# Nanobody against an AraC-type domain: trial-by-trial notes on the interface

## The starting design and how it sits

The starting design was a nanobody of 122 residues. Its target was an AraC-type arabinose-binding/dimerisation domain-containing protein from Bacteroidota. Everything below, structures and outcomes alike, came from computation; nobody measured binding in an assay.

Target sequence: MQAKYNEATVNRPKGDRVIDAPFVQIDVEKYSRQLKKEPAWEKSDRNSITVFKTVGFTMVIMRLHKDASMNNSVDGLLTIQVLEGSIECMVGSKTTTVEKNQLVTLHPEVVHTIRAREDSLLLLTNNIAI

Starting nanobody: QVQLVETGGGLVQAGGSLRLSCAASGNTDRINVMGWYRQAPGKQRELVAAILRRGNTNYADSVQGRFTISRDNAKNAVYLQMNSLTPEDTAVYFCNAVRQSPLSSLIIYDYWGQGTQVTVSS

Folding the sequences together gives this model.
């Protein structure tokens, strides 16, 4: 299996980071610091980076500013883990607070809203079962 | 860049009906979720209804059975039929569209309309 590398984005050149290989080490603290230093953090309510992506599995590290809100629905089993800070996760009429070291799982196609209660660091995964 | 234009708000008596419309323009590929949120004065914005490109829907409990969301993917438009309105439905209603990054469905861009006032008099 050959290593696969990131595509280019406005803020990141193509090829700087391995995103798929037989073994990939993901240094969450390194990416946490990188996300805070990039211009997107000052220009937006969030910054995020894909740190692993293969067939049926994607992992993203995300920073949200306080009060940032995002709505989504994904095609696989979604996990959202809080590494720093605190968020609200809203599904239908139910709102759940998710604190540091807690996480939520959502089935495919469940519509949800995330709102950061404070500056937060999240680990998100999407897993499509085969 | 996605622009959203809402229409259909207004004043209606309790028990009445309204139909809200929202059309998206611009970079509308990869819009996965469209929906309606509402915000009454002094309250948080809350989900009213959402609909996926594939047609799956989600409703707030307070509107279940009274409101129907629908979507026209060819027009990139979303609609909210609101029946049996009560004064507690009074709020500014915002259209929402969620565009997913071509790089990852976990990376999204939220777009919002400017809102349309719905006022339900007793």
């Amino acid at each position: 299996m050959q290593a696969k590398y990131n595509e280019a984005t406005v803020n990141r050149p193509k090829g700087d980071r391995v995103i798929d290989a037989p073994f990939v080490q993901i240094d969450v603290e390194k990416y946490s610091r990188q996300l805070k230093k990039e211009p997107a953090w000052e220009k937006s309510d969030r910054n995020s980076i894909t740190v692993f992506k293969t067939v049926g599995f994607t992992m993203v590290i995300m920073r949200l500013h306080k009060d940032a809100s995002m709505n989504n629905s994904v095609d696989g089993l979604l996990t959202i883990q809080v590494l720093e800070g605190s968020i609200e996760c809203m599904v239908g009429s139910k709102t759940t607070t998710v604190e540091k070291n807690q996480l939520v799982t959502l089935h495919p196609e469940v519509v949800h809203t995330i709102r950061a209660r404070e500056d937060s660091l999240l680990l998100l995964t999407n897993n499509i079962a085969i | 860049q996605v622009q959203l234009v809402e229409t259909g708000g207004g004043l209606v008596q309790a028990g009445g009906s309204l139909r809200l419309s929202c059309a998206a323009s611009g970079n509308t590929d990869r819009i996965n979720v469209m929906g309606w949120y509402r915000q009454a004065p002094g309250k948080q914005r809350e989900l009213v209804a959402a609909i996926l490109r594939r047609g799956n829907t989600n409703y707030a409990d307070s509107v279940q059975g009274r409101f129907t969301i629908s979507r026209d993917n060819a027009k990139n438009a979303v609609y909210l039929q609101m029946n049996s309105l009560t004064p507690e439905d009074t709020a500014v209603y915002f259209c929402n569209a969620v565009r997913q990054s071509p790089l990852s469905s976990l990376i999204i861009y939220d777009y919002w309309g400017q809102g349309t006032q719905v006022t339900v008099s007793s």

Numbering runs sequentially along each chain, so it won't match the usual antibody schemes.

In the predicted complex, CDR3 did much of the work. The binder's L106 sat among the target's T58, V60, L124, T125 and N126, with I107 on V60 and I108 against M70 and N72. D110 formed a salt bridge with the target's R46, and Q100 hydrogen-bonded to N72 and the backbone of S73. CDR2 covered another edge, where the binder's L52 packed on the target's S73, E109 and V111, and R54 paired its charge with E109. From CDR1, N32 reached the backbone of S73.

## The CDR3 tip, CDR1 and the end of CDR2

Trial 1 was S104V/S105M/D110A, all in CDR3. S104 only grazed the target's T50, K53, T58 and V60. S105 hydrogen-bonded to N126 through its side chain and to N72 through its backbone, while D110 held R46 and the backbone of N71. The S104V/S105M/D110A variant was predicted to bind the target much worse than the starting design, which stayed the working design. The model settled on no reliable placement, so there were no new contacts to read. One likely factor is that alanine cannot replace aspartate's charge opposite R46, though the three edits were not separated.

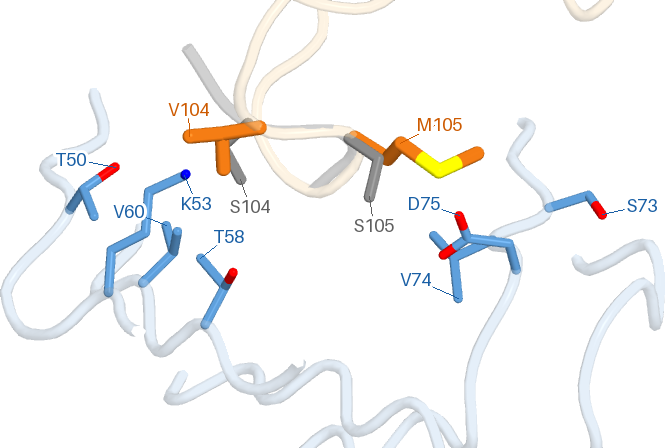
Close-up of S104V and S105M near the target's T50, K53, T58, V60, S73, V74 and D75, with the old side chains in gray, the new ones in orange and the target's residues in blue. In every panel, a dashed line is a polar contact in that particular model; the text goes by what most predictions agree on, which may be fewer bonds.

Trial 2 was N32L/Y59T/S104D. N32 hydrogen-bonded to the backbone of the target's S73, Y59 lightly touched G92, and S104 still only grazed its neighbours. The N32L/Y59T/S104D variant was thought to leave this binder just as able to bind the target, and it was not carried forward. L32 packed on S73 instead of hydrogen-bonding, T59 made only light contacts, and D104 gained a hydrogen bond to T50. Several packing contacts elsewhere disappeared, so the gains and losses may have roughly cancelled.

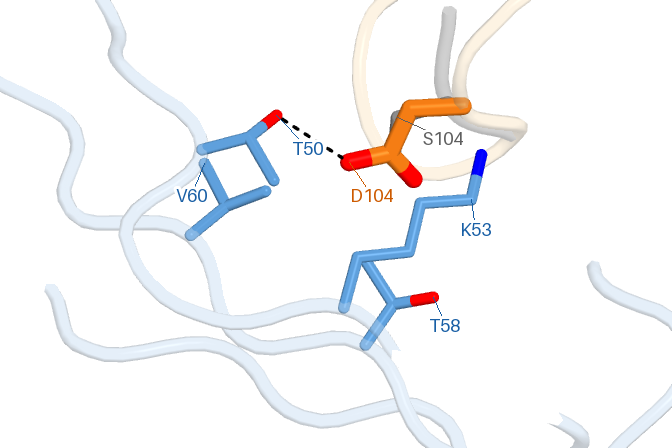
Close-up of S104D near the target's T50, K53, T58 and V60.

Trial 3 was P102R/L103D. P102 just reached the target's K53; L103 packed on E7 and hydrogen-bonded to K53 through its backbone. The predicted outcome of P102R/L103D was a gain in binding to the target, and both edits entered the working design. R102 still made only slight contact with K53. D103 kept the backbone bond and added a side-chain hydrogen bond to T50. A polar side chain probably suits this polar patch better than leucine, but the pair was tested together.

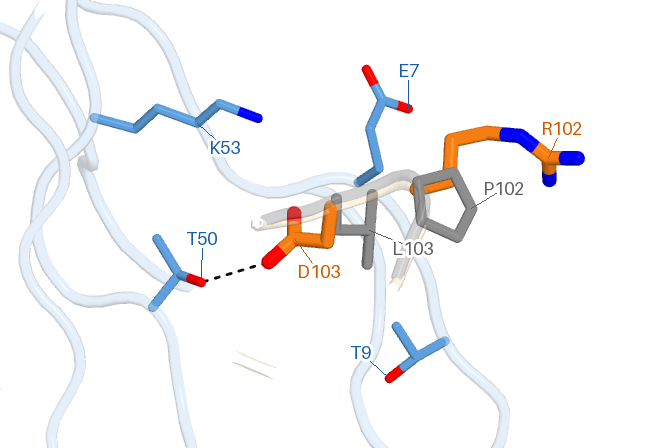
Close-up of P102R and L103D near the target's E7, T9, T50 and K53.

## The hydrophobic stretch of CDR3

Trial 4 was I107L/I108E. In the working design, I107 packed on the target's S48 and V60, and I108 on M70. The I107L/I108E variant was predicted to bind the target much worse, and the working design stood. Again no dependable pose emerged. A likely reason is that glutamate put a negative charge where a hydrophobic side chain had met M70, although I107L could have contributed.

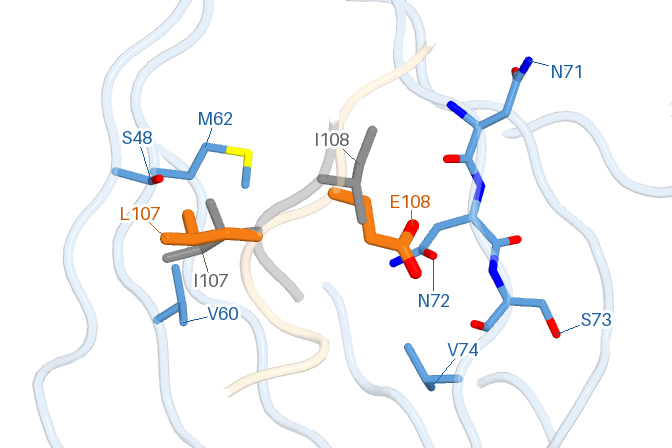
Close-up of I107L and I108E, laid onto the earlier design's pose, near the target's S48, V60, M62, N71, N72, S73 and V74.

Trial 5 was R102P/I107V. R102 made its slight contact with the target's K53, and I107 covered S48 and V60. The R102P/I107V variant was thought to leave this binder less able to bind the target, so neither edit was kept. P102 had no lasting contact, V107 held V60 but not S48, and D103 lost its hydrogen bond to T50. Valine is smaller than isoleucine and probably filled the site less well, but the proline may also have mattered.

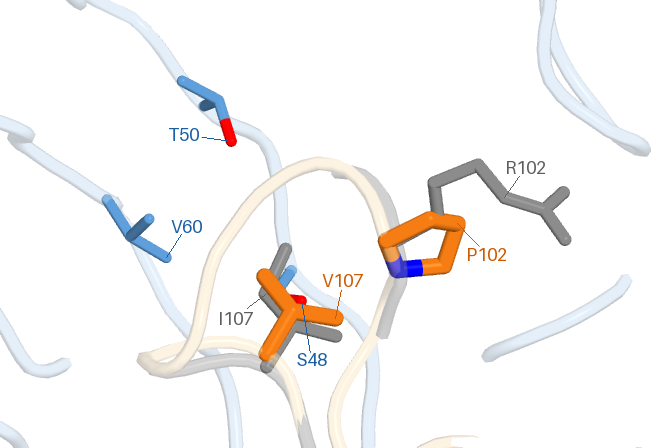
Close-up of R102P and I107V near the target's S48, T50 and V60.

Trial 6 was I108V/D110N. I108 packed on the target's M70; D110 also packed there and hydrogen-bonded to the backbone of N71. The predicted outcome of I108V/D110N was a gain in binding to the target, and both edits were carried forward. V108 packed on M70 and N72, while N110 kept its bond to the N71 backbone and packed on N71. Q100 lost its bond to N72. Valine still offered M70 a hydrophobic surface, which may have helped, but credit can't be divided between the two edits.

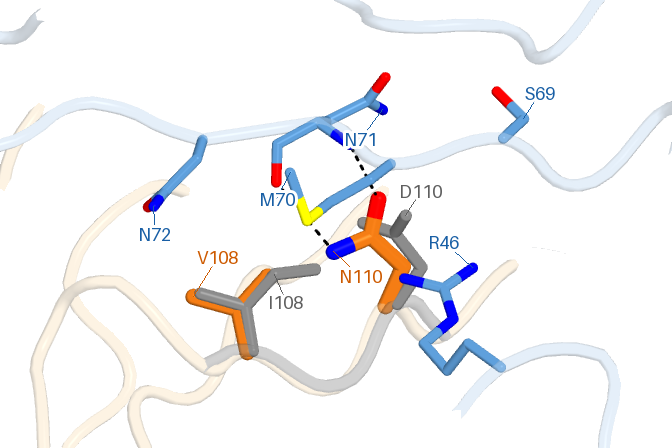
Close-up of I108V and D110N near the target's R46, S69, M70, N71 and N72.

## The CDR2 loop and its CDR3 neighbours

Trial 7 was N56H/R102S. N56 hydrogen-bonded to the target's E109, and R102 lightly touched K53. The N56H/R102S variant was predicted to bind the target about as well, and the working design was left alone. H56 kept the hydrogen bond and also packed on E109; S102 stayed a light contact. Histidine is polar too, which probably explains why E109 accepted it.

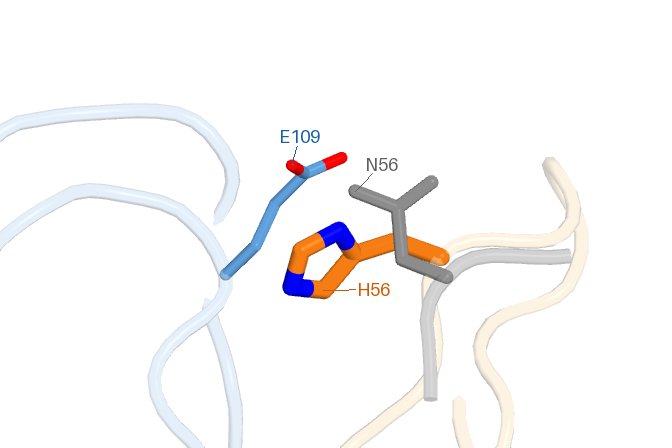
Close-up of N56H near the target's E109.

Trial 8 was R54Y/S104R/I107V. R54 made slight contact with the target's E109, S104 grazed T50, K53, T58 and V60, and I107 packed on S48 and V60. The R54Y/S104R/I107V variant was thought to leave this binder far less able to bind the target, and it was dropped. Y54 lost its target contact and V107 made only light ones. R104 did form a salt bridge with D75, evidently not enough to compensate. Losing a positive charge beside E109 may be part of the cause.

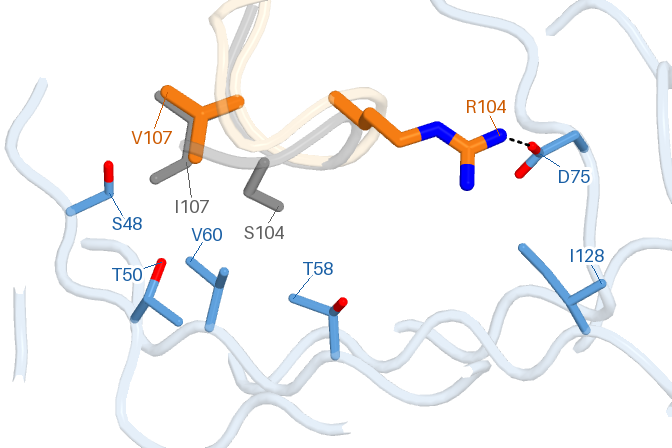
Close-up of S104R and I107V near the target's S48, T50, T58, V60, D75 and I128.

Trial 9 was S104K/I107F. The old residues were the same S104, with its glancing contacts, and I107, packed on the target's S48 and V60. The predicted outcome of S104K/I107F was a large loss of binding to the target, and the working design stayed put. K104 found no stable partner, and F107 packed on S48 but not V60. Phenylalanine's bulk may not fit where isoleucine did, though the lysine arrived at the same time.

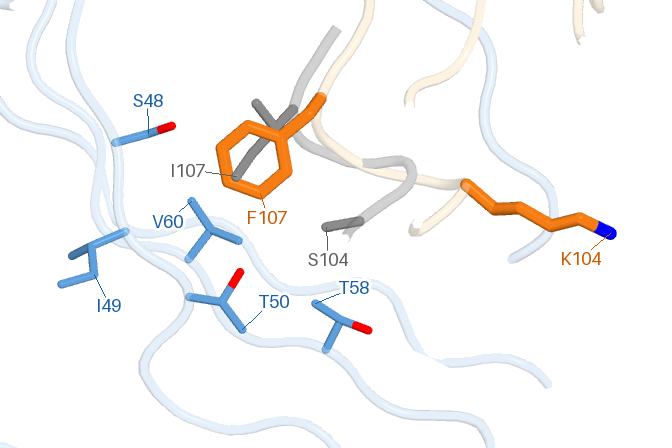
Close-up of S104K and I107F near the target's S48, I49, T50, T58 and V60.

## CDR1 and position 103

Trial 10 was N32I/D103S. N32 hydrogen-bonded to the backbone of the target's S73, and D103 to K53 through its own backbone. The N32I/D103S variant was predicted to bind the target much worse, so it went no further. I32 packed on N72, and S103 kept the backbone bond to K53. These contacts don't account for so large a drop.

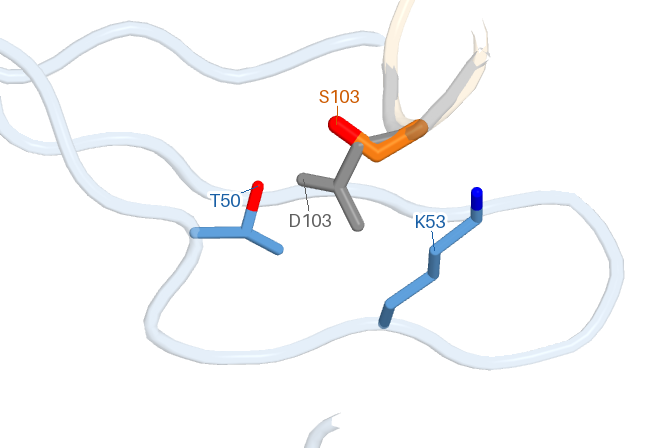
Close-up of D103S near the target's T50 and K53.

Trial 11 was N32Q/D103T, at the same two positions with the same starting contacts. The N32Q/D103T variant was thought to leave this binder just as able to bind the target, and the working design was unchanged. Q32 lost its steady contact, while T103 kept the backbone bond to K53. Q100 regained its hydrogen bond to N72, which may have offset the loss at position 32.

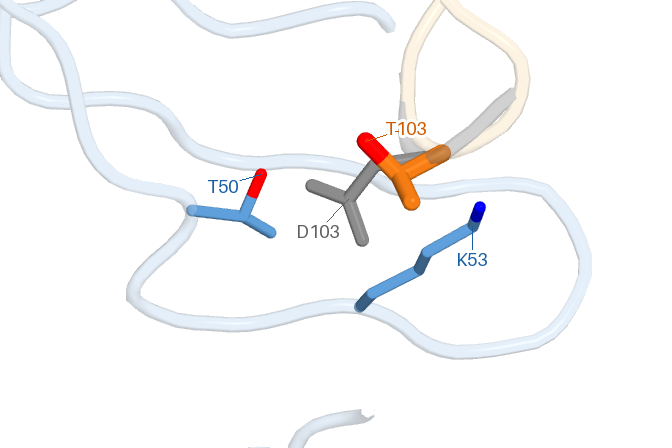
Close-up of D103T near the target's T50 and K53.

## Position 52 and the E109 edge

Trial 12 was L52N/S105T/N110D. L52 packed on the target's E109. S105 hydrogen-bonded to N126 through its side chain and to N72 through its backbone, and N110 held the backbone of N71. The predicted outcome of L52N/S105T/N110D was a gain in binding to the target, and all three edits joined the working design. N52 hydrogen-bonded to S73 and E109 and packed on V111. T105 kept only the backbone bond to N72, while D110 formed the salt bridge with R46. Asparagine probably suits polar S73 and E109 better than leucine, but the restored charge pair may share the credit.

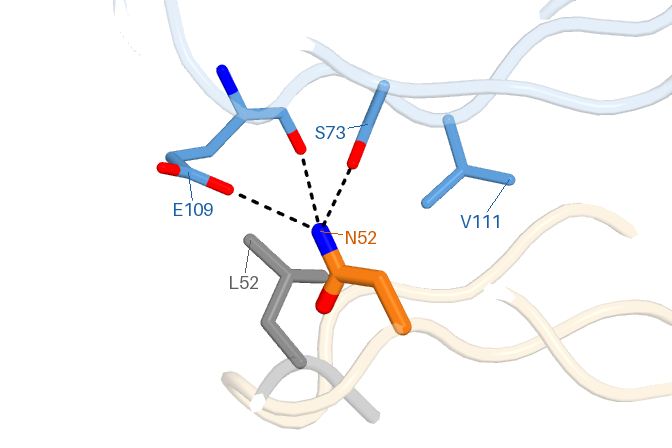
Close-up of L52N near the target's S73, E109 and V111.

Trial 13 was N52P/T57P. N52 had the contacts just described, and T57 brushed the target's V111. The N52P/T57P variant was predicted to bind the target worse, and neither proline was kept. P52 packed on V111 alone, and P57 made light contact with G92 and V111. Proline's side chain cannot hydrogen-bond, a likely reason for the loss at position 52.

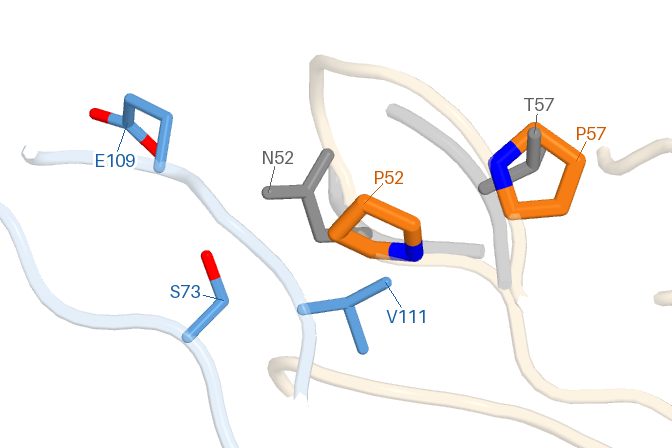
Close-up of N52P and T57P near the target's S73, E109 and V111.

## Back to the T50 patch and the CDR2 edge

Trial 14 was Y59K/S104N. Y59 paired with the target's S93 backbone to backbone, and S104 grazed T50, T58 and V60. The Y59K/S104N variant was thought to leave this binder just as able to bind the target, so the working design held. K59 made its backbone pairing with G92 instead. N104 gained a hydrogen bond to T50 while D103 lost its own, a plausible even trade.

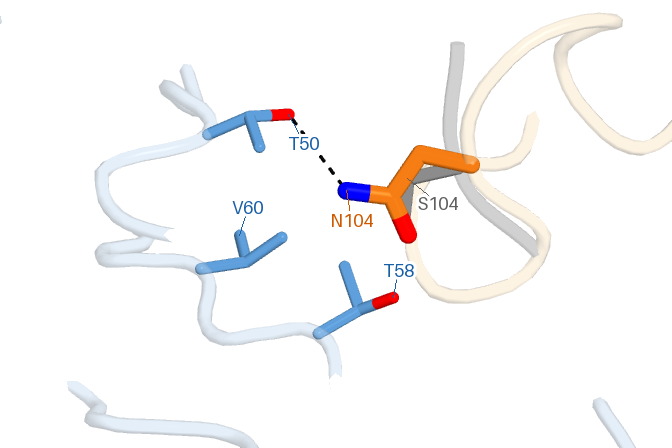
Close-up of S104N near the target's T50, T58 and V60.

Trial 15 was R54F/I107L. R54 packed on the target's E109, and I107 on S48 and V60. The predicted outcome of R54F/I107L was a loss of binding to the target, and both edits were discarded. F54 still packed on E109, but L107 kept only V60. Phenylalanine has no positive charge to offer acidic E109, which may matter, though the change at 107 is equally suspect.

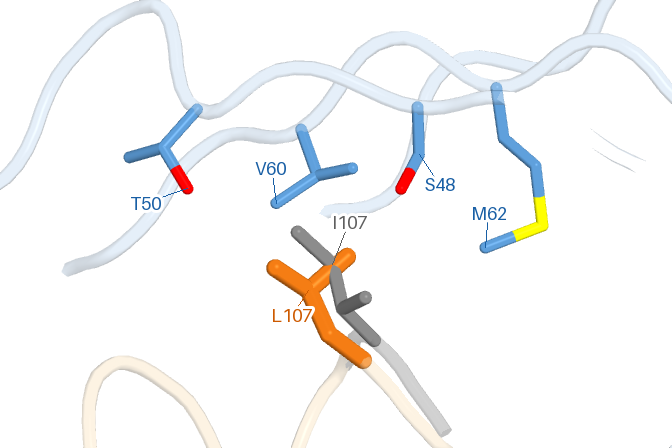
Close-up of I107L near the target's S48, T50, V60 and M62.

Trial 16 was N52L/T105S. N52 bonded to the target's S73 and E109, and T105 to N72 through its backbone. The N52L/T105S variant was predicted to bind the target worse, so N52 and T105 stayed. L52 packed on E109 without the hydrogen bonds; S105 regained its bond to N126. That regained bond did not rescue the variant, so the lost polar contacts at position 52 are the likelier reason.

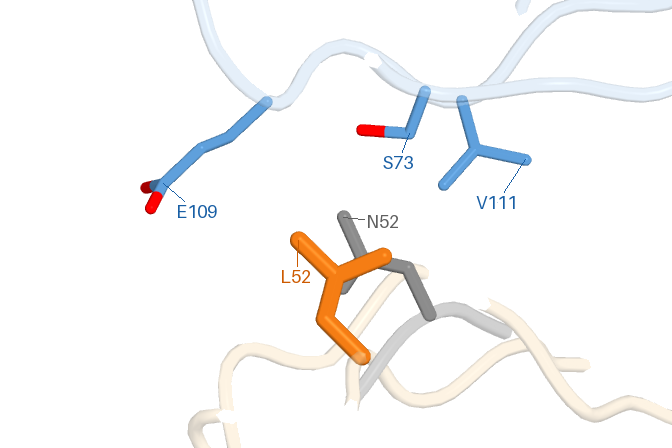
Close-up of N52L near the target's S73, E109 and V111.

## The finished complex

The overall best was the working design from trial 12, predicted to bind far better than the starting design. It differs by L52N, P102R, L103D, S105T and I108V; position 110 went from D to N and back.

Final nanobody: QVQLVETGGGLVQAGGSLRLSCAASGNTDRINVMGWYRQAPGKQRELVAAINRRGNTNYADSVQGRFTISRDNAKNAVYLQMNSLTPEDTAVYFCNAVRQSRDSTLIVYDYWGQGTQVTVSS

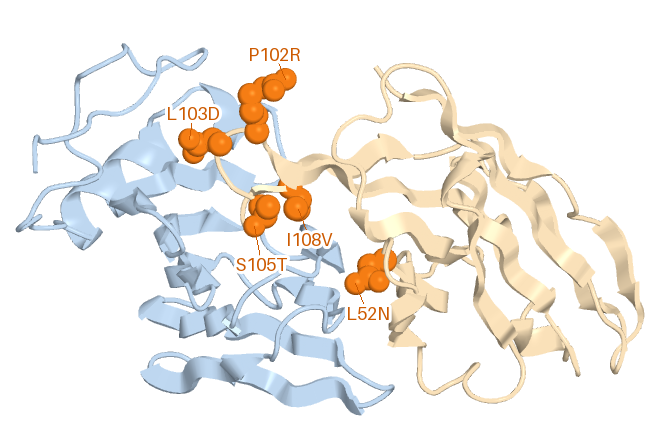
The whole final complex, with the target in pale blue, the binder in pale orange and the side chains that differ from the start shown as orange spheres.

## What this target wants from a binder

The predictions favor a hydrophobic CDR3 core with polar contacts around it. L106 was never edited, and in the final model it packs among T58, V60, L124, T125 and N126. At 107, keep isoleucine: leucine, valine and phenylalanine appeared only in losing variants, though always alongside other edits. At 108, a hydrophobic residue such as valine looks suitable, and a charged glutamate looks risky.

Position 52 has the clearest lesson. Asparagine arrived with a gain, and both proline and leucine there came with losses, so a small polar side chain facing S73 and E109 is favored. Nearby, the predictions favor keeping positive R54 beside E109, since both aromatic replacements came with losses, again in combination.

Around T50 and K53, position 103 favors a polar residue; aspartate and threonine both served, while serine's poor result came with N32I. Position 104 tolerated aspartate and asparagine, but valine, lysine and arginine appeared only in heavily losing combinations. At 110, aspartate can pair with R46 and asparagine was also accepted, whereas alanine is doubtful. Position 32 remains unsettled: leucine and glutamine were tolerated, yet isoleucine sat in a variant that lost badly for no visible reason.